Biochemist: The target is a bacterial PadR family transcriptional regulator.

Target sequence: MTSAVERAQTQLRKGVLEYCVLASLRAAPAYGLELATLLGRDRVLLASEGTLYPLLSRLRTQGLVATTWQESTSGPPRRYYELTDDGHAALDAFTATWQPFRDAVDSLLEDPR

Starting minibinder sequence: AEERRQNAIRIALDVAAAAGGGPFEDVVAAAAKRFKDAGNNPTSDDIDILWEAVLEYYKKYFKG

Computed backbone of the complex, before any changes:
Amino acid sequence: MTSAVERAQTQLRKGVLEYCVLASLRAAPAYGLELATLLGRDRVLLASEGTLYPLLSRLRTQGLVATTWQESTSGPPRRYYELTDDGHAALDAFTATWQPFRDAVDSLLEDPR
Amino acid sequence: AEERRQNAIRIALDVAAAAGGGPFEDVVAAAAKRFKDAGNNPTSDDIDILWEAVLEYYKKYFKG
């Protein structure tokens, strides 16, 4: 039972986590540790930091995020991520389809709540 | 070109191994510093190479 739950969570994250990352960048750029903290807060969306950085690499390669290397006089330099125009468009498309998709799944599971 | 890229990878791997699994972004910053201290003013491409090399090290040895 516990193993089956963990497996289902892993599958759910594969389809959704990248859009959660994009959503976290909507208001302002962020670096990886900030994203890991935000997405890991509920332990539903992100199980470990080791999942996040490969995802960020793919999002950059796909052109959905852009990066800058920012120096700091008071701490280490950080790589910041920011949505591109394509990133905003991808997030908008996901947002538009999420509610009806969720409703369809819930209907099949017969969980009217 | 190729020699510079291989040197960046070597530096990144050396720094990652010495750090023993510290915070990923701190290791990347340390690798960039050593690359600069070795006489290489890092470009944006250099940072990308260092970052990806540290990531590959973490994926190999610190699978989460």

Structural biologist: The structures here are modeled, and every effect on binding is a prediction rather than a measurement.

Biochemist: What does D48P do to the binder?

Structural biologist: D48, in helix 3, forms salt bridges with target R60 and R79. The mutant is predicted to bind far worse, and it has no reliable docked position. Proline removes the negative charge and tends to disrupt helices, so both effects may contribute.

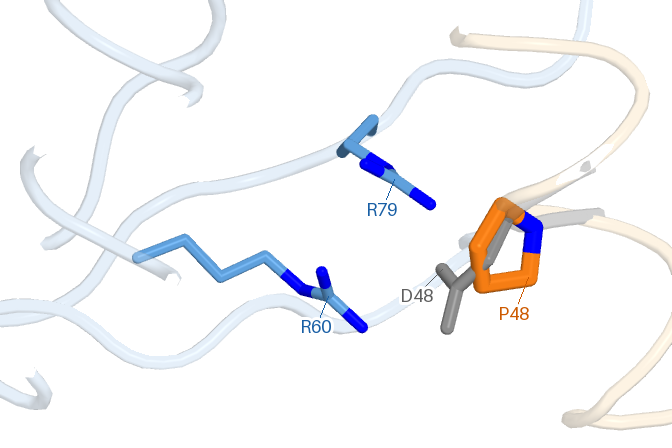
D48P laid onto the parent's pose near target R60 and R79, with the old side chain gray, the new one orange and target residues blue. Only one of the repeated predictions is pictured each time, with dashes for its possible hydrogen bonds; the text follows the consensus of the predictions, so the two can differ.

Biochemist: What about F24W, in helix 2?

Structural biologist: F24 rests against target Y53. With tryptophan, predicted binding is much weaker and the binder's placement becomes uncertain. The larger ring may not fit the space beside that tyrosine.

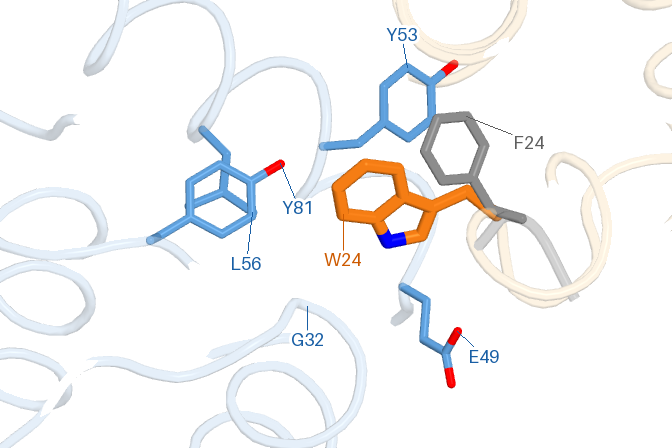
F24W with target G32, E49, Y53, L56 and Y81.

Biochemist: And tryptophan in helix 3, with L55W?

Structural biologist: L55 lies against target Y53 and P54. Predicted affinity is about the same, so the parent stays. Tryptophan touches the same pair, while binder E25 loses its hydrogen bond to target Y53. There seems to be room for bulk here, but no net reward.

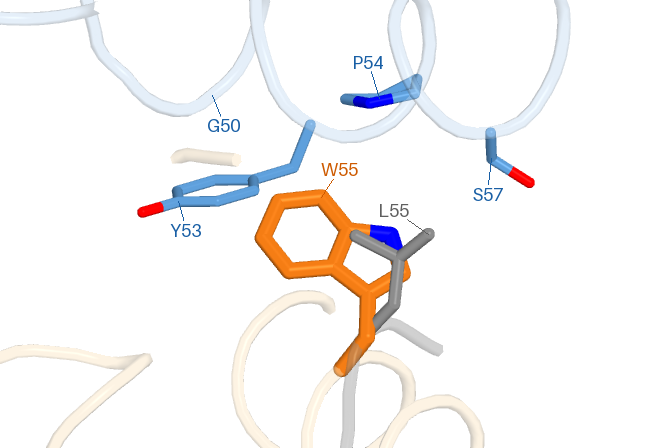
L55W with target G50, Y53, P54 and S57.

Biochemist: How does the charge reversal D26R fare?

Structural biologist: D26, in helix 2, pairs with target R78. The reversal is computed to be highly unfavorable, leaving no dependable model of the complex. It probably replaces an attraction with repulsion between two arginines.

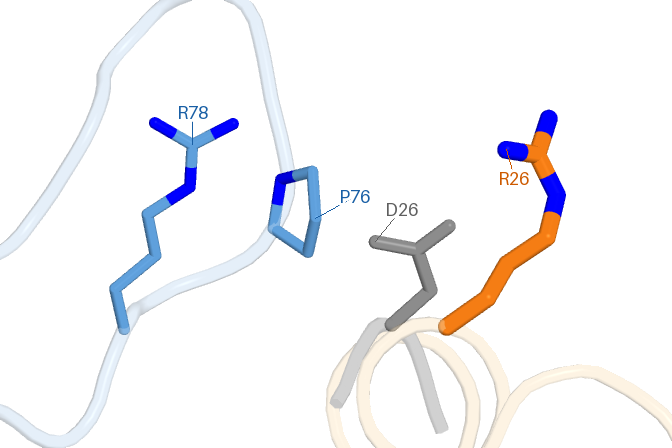
D26R with target P76 and R78.

Biochemist: What happens with G64P, at the binder's C-terminus?

Structural biologist: G64 has no lasting contact with the target. Predicted binding is essentially unchanged, and the mutation is not kept. Proline does touch target G50, and binder E25 settles against target L33, but these additions apparently count for little.

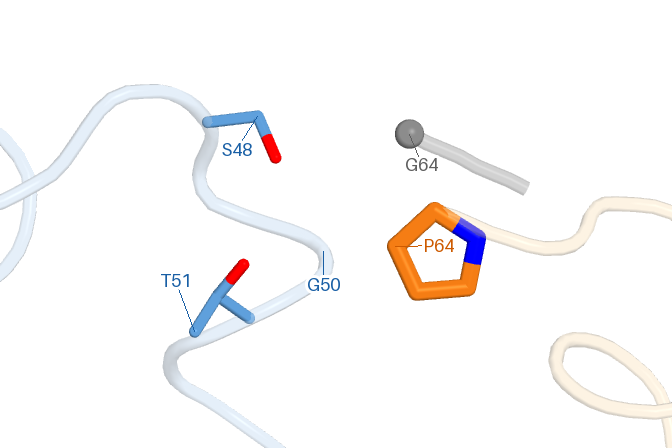
G64P with target S48, G50 and T51.

Biochemist: What does F24Y do?

Structural biologist: It adds a hydroxyl to the ring that meets target Y53. That is predicted to diminish binding sharply, and no convincing bound arrangement emerges. Taken with F24W, it suggests a snug site that tolerates little added size or polarity.

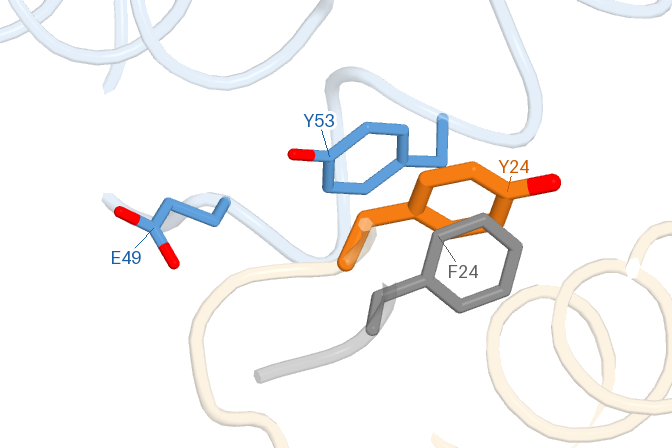
F24Y with target E49 and Y53.

Biochemist: And W51Y?

Structural biologist: W51, in helix 3, spans target Y53, S57 and R79. This mutant is predicted to bind worse, with a position too uncertain to assign contacts. Tyrosine's smaller ring probably covers that surface less well.

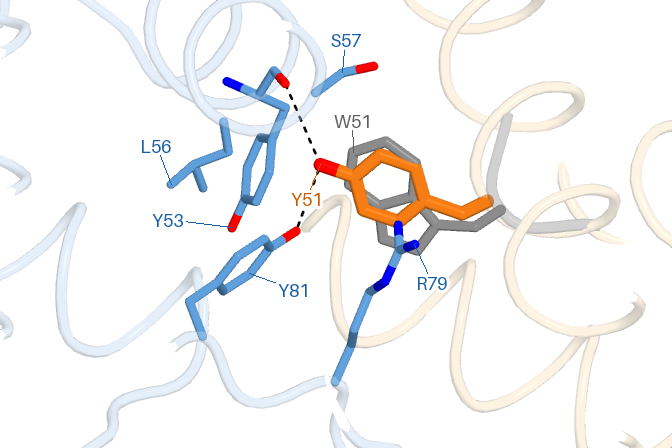
W51Y with target Y53, L56, S57, R79 and Y81.

Biochemist: What about K63W?

Structural biologist: K63 sits at the end of helix 3 without any steady target partner. Predicted affinity is far higher, and this mutant becomes the parent. The tryptophan lies across target E49, G50, Y53 and P54, and the backbone of binder F24 gains a hydrogen bond to target E49. A broad, flat ring likely suits this patch, where glycine leaves room beside the nonpolar faces of tyrosine and proline.

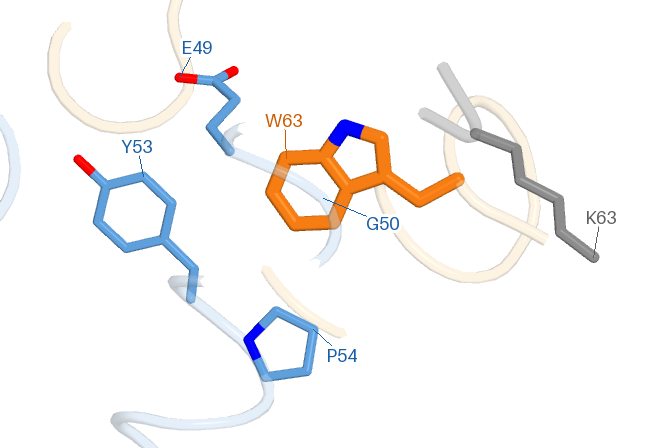
K63W with target E49, G50, Y53 and P54.

Biochemist: How does W63S compare with that parent?

Structural biologist: It replaces the ring covering target E49, G50, Y53 and P54, and predicted binding is far weaker. Serine makes no stable contact there, presumably because it is too small. Binder D26 regains a salt bridge to target R78 that this parent lacks, but that does not compensate.

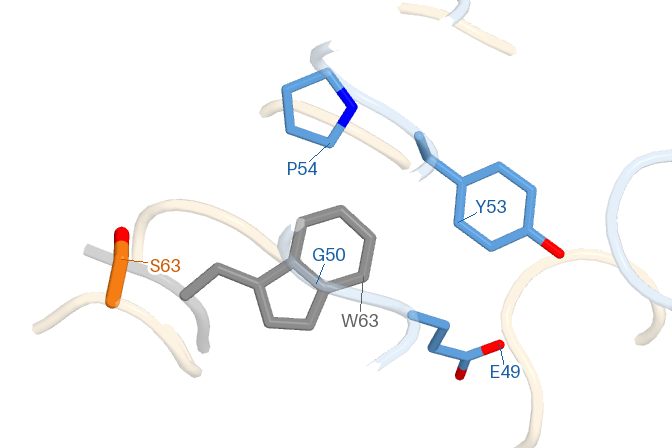
W63S with target E49, G50, Y53 and P54.

Biochemist: What happens with D48L?

Structural biologist: D48 still bridges target R60 and R79 in this parent. Leucine is computed to be strongly unfavorable. It leans on target R60 but cannot form either salt bridge. Since leucine is comfortable in helices, lost charge pairing is the simplest explanation shared with D48P.

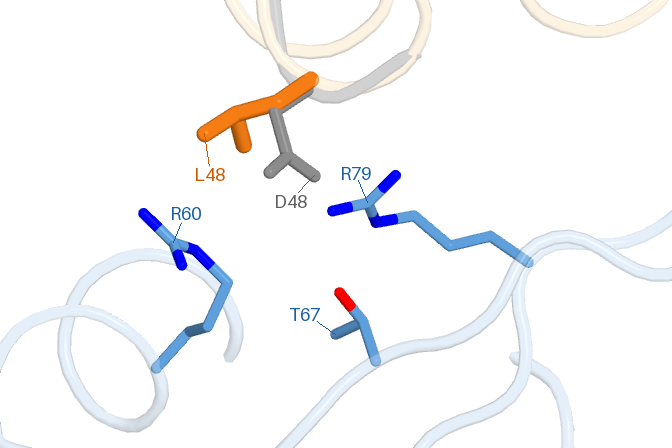
D48L with target R60, T67 and R79.

Biochemist: And next door, I47K?

Structural biologist: I47, also in helix 3, touches target W69. The mutant is predicted to bind better and becomes the parent, carrying W63 along. Lysine keeps the contact with target W69, reaches P77 and forms a salt bridge with E71. Its hydrocarbon stem probably stands in for isoleucine while its tip adds charge pairing.

Elsewhere, binder A29 meets target P76, binder D48 hydrogen-bonds to target W69, and binder W51 touches that same ring. In exchange, binder V28 leaves target W69, and binder E25 loses its contact with target G32 and its hydrogen bond to the target's L33 backbone.

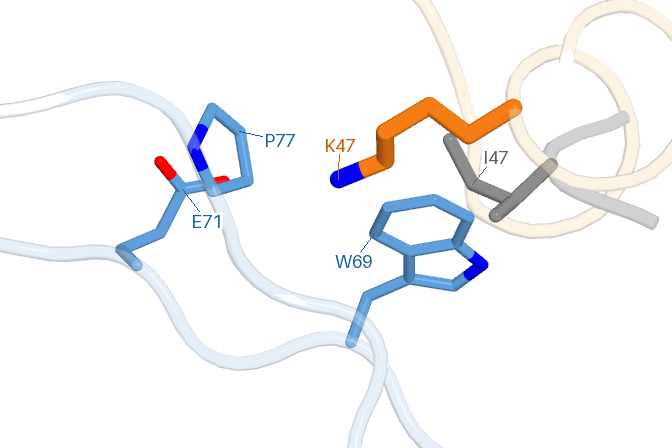
I47K with target W69, E71 and P77.

Biochemist: What does N7K do, in helix 1?

Structural biologist: N7 has no regular partner on the target. The mutation is computed to be roughly neutral and is left behind. Lysine finds no partner either, as expected for a position away from the interface.

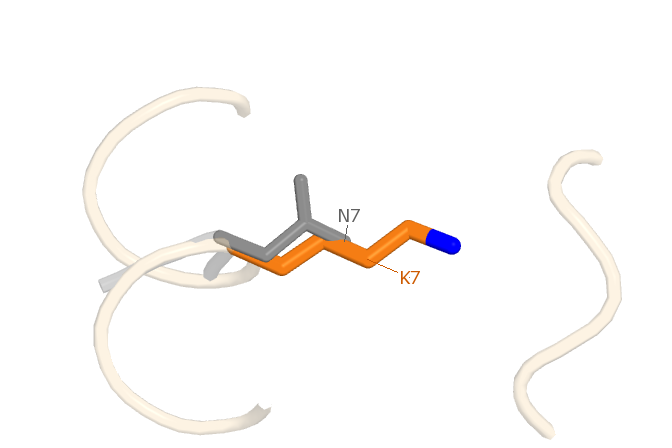
N7K, with no target residue close enough to draw.

Biochemist: How about W63Q?

Structural biologist: W63 still covers target E49, G50, Y53 and P54. With glutamine, predicted affinity is much lower. The new side chain has no steady hold on the target. Binder E25 recovers its contacts with target G32 and L33, and binder W51 with target S57, yet these apparently cannot replace the ring. Lysine, serine and glutamine all leave this patch unengaged, which suggests it needs a large nonpolar surface.

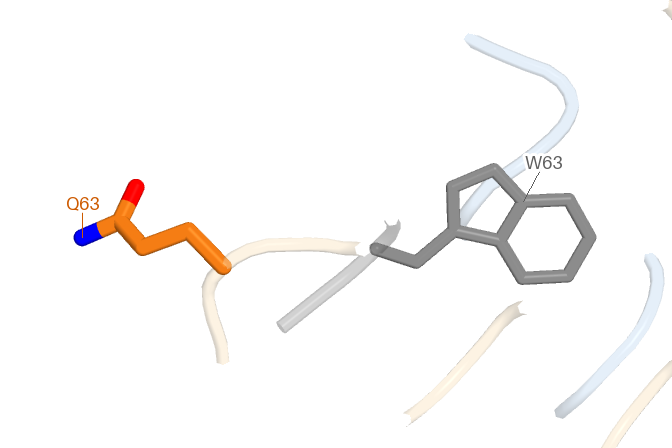
W63Q with the parent laid onto the mutant's pose and no target residue near enough to draw.

Biochemist: What about A1S, at the binder's N-terminus?

Structural biologist: A1 makes no persistent target contact. The mutation is predicted to boost binding, and it joins K47 and W63 in the parent. Serine also stays off the target. Elsewhere, binder E25 regains its hydrogen bond to the target's L33 backbone, while target S57 gains packing from binder W51 and a hydrogen bond from binder E52. The contacts do not explain how such a remote change helps.

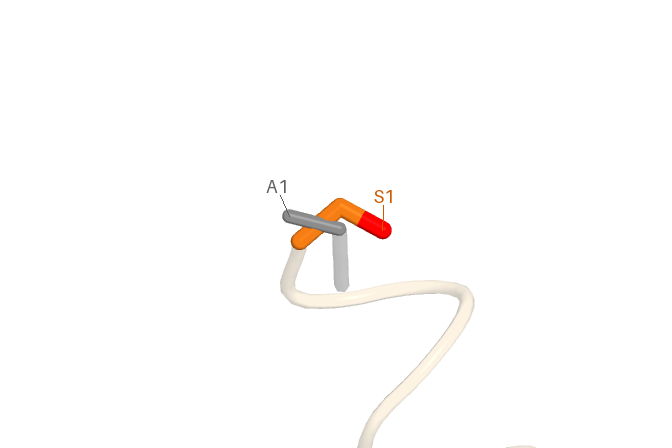
A1S, with no target residue close enough to show.

Biochemist: And F24P?

Structural biologist: F24 now has its ring against target Y53 and its backbone hydrogen-bonded to target E49. The mutant is predicted to bind far worse. Proline still touches target Y53, but it has no amide hydrogen and the backbone bond disappears. Binder K47 also loses target P77, and binder W51 and E52 lose target S57. Alongside F24W and F24Y, this suggests that phenylalanine's particular shape matters, perhaps together with the backbone bond.

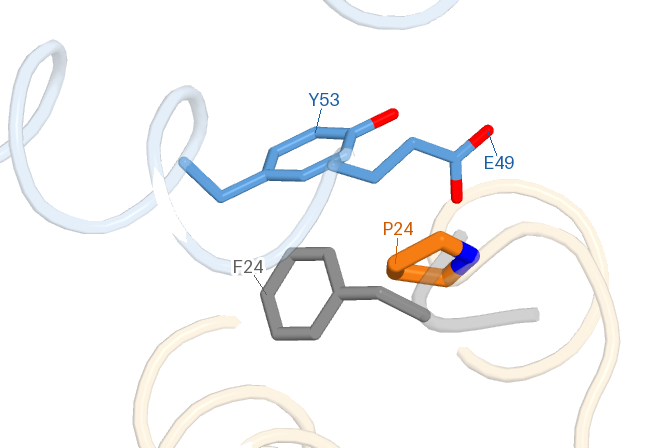
F24P with target E49 and Y53.

Biochemist: What happens with E25W?

Structural biologist: E25, in helix 2, hydrogen-bonds to the target's L33 backbone and to target Y53, which it also rests against. Predicted binding is much weaker with tryptophan. The ring touches target Y53, W69 and R79, but both hydrogen bonds are gone. Extra packing seems a poor substitute for a well-placed carboxylate.

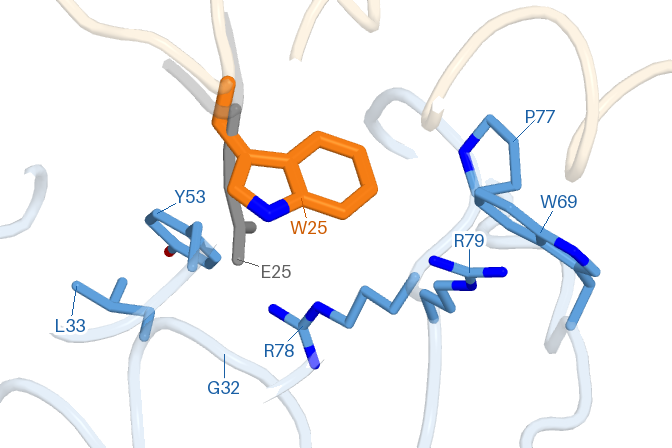
E25W with target G32, L33, Y53, W69, P77, R78 and R79.

Biochemist: Which design ranks best overall?

Structural biologist: The A1S/I47K/K63W mutant, which is predicted to bind far better than the starting design and has a confidently modeled interface.

Its sequence is: SEERRQNAIRIALDVAAAAGGGPFEDVVAAAAKRFKDAGNNPTSDDKDILWEAVLEYYKKYFWG

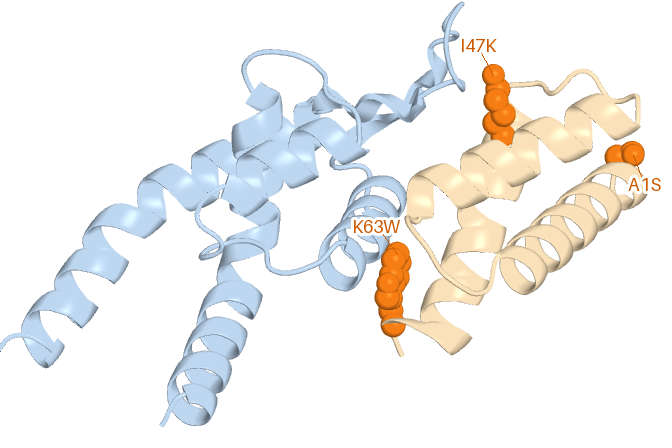
The whole A1S/I47K/K63W complex, with the target pale blue, the binder pale orange and side chains that differ from the start as orange spheres.

Biochemist: So what does this target want from a binder?

Structural biologist: The predictions favor a nonpolar cluster around target Y53 and P54, built from binder F24, W51, L55 and W63. Among the residues compared, position 24 prefers phenylalanine, positions 51 and 63 prefer tryptophan, and position 55 accepts leucine or tryptophan.

Around that cluster, they favor matched polar groups: binder E25 for the target's L33 backbone and Y53, binder D48 for target R60 and R79, and binder K47 for target E71 beside W69. Binder A29, E52 and K59 also contact the target in the best design, though no mutant tests them. Serine is favored at binder position 1 for unclear reasons.

The predictions argue against shrinking the binder's rings at 51 or 63, enlarging the ring at 24, putting proline at 24 or 48, trading the acids at 25 or 48 for hydrophobic residues, and placing arginine at 26 near target R78.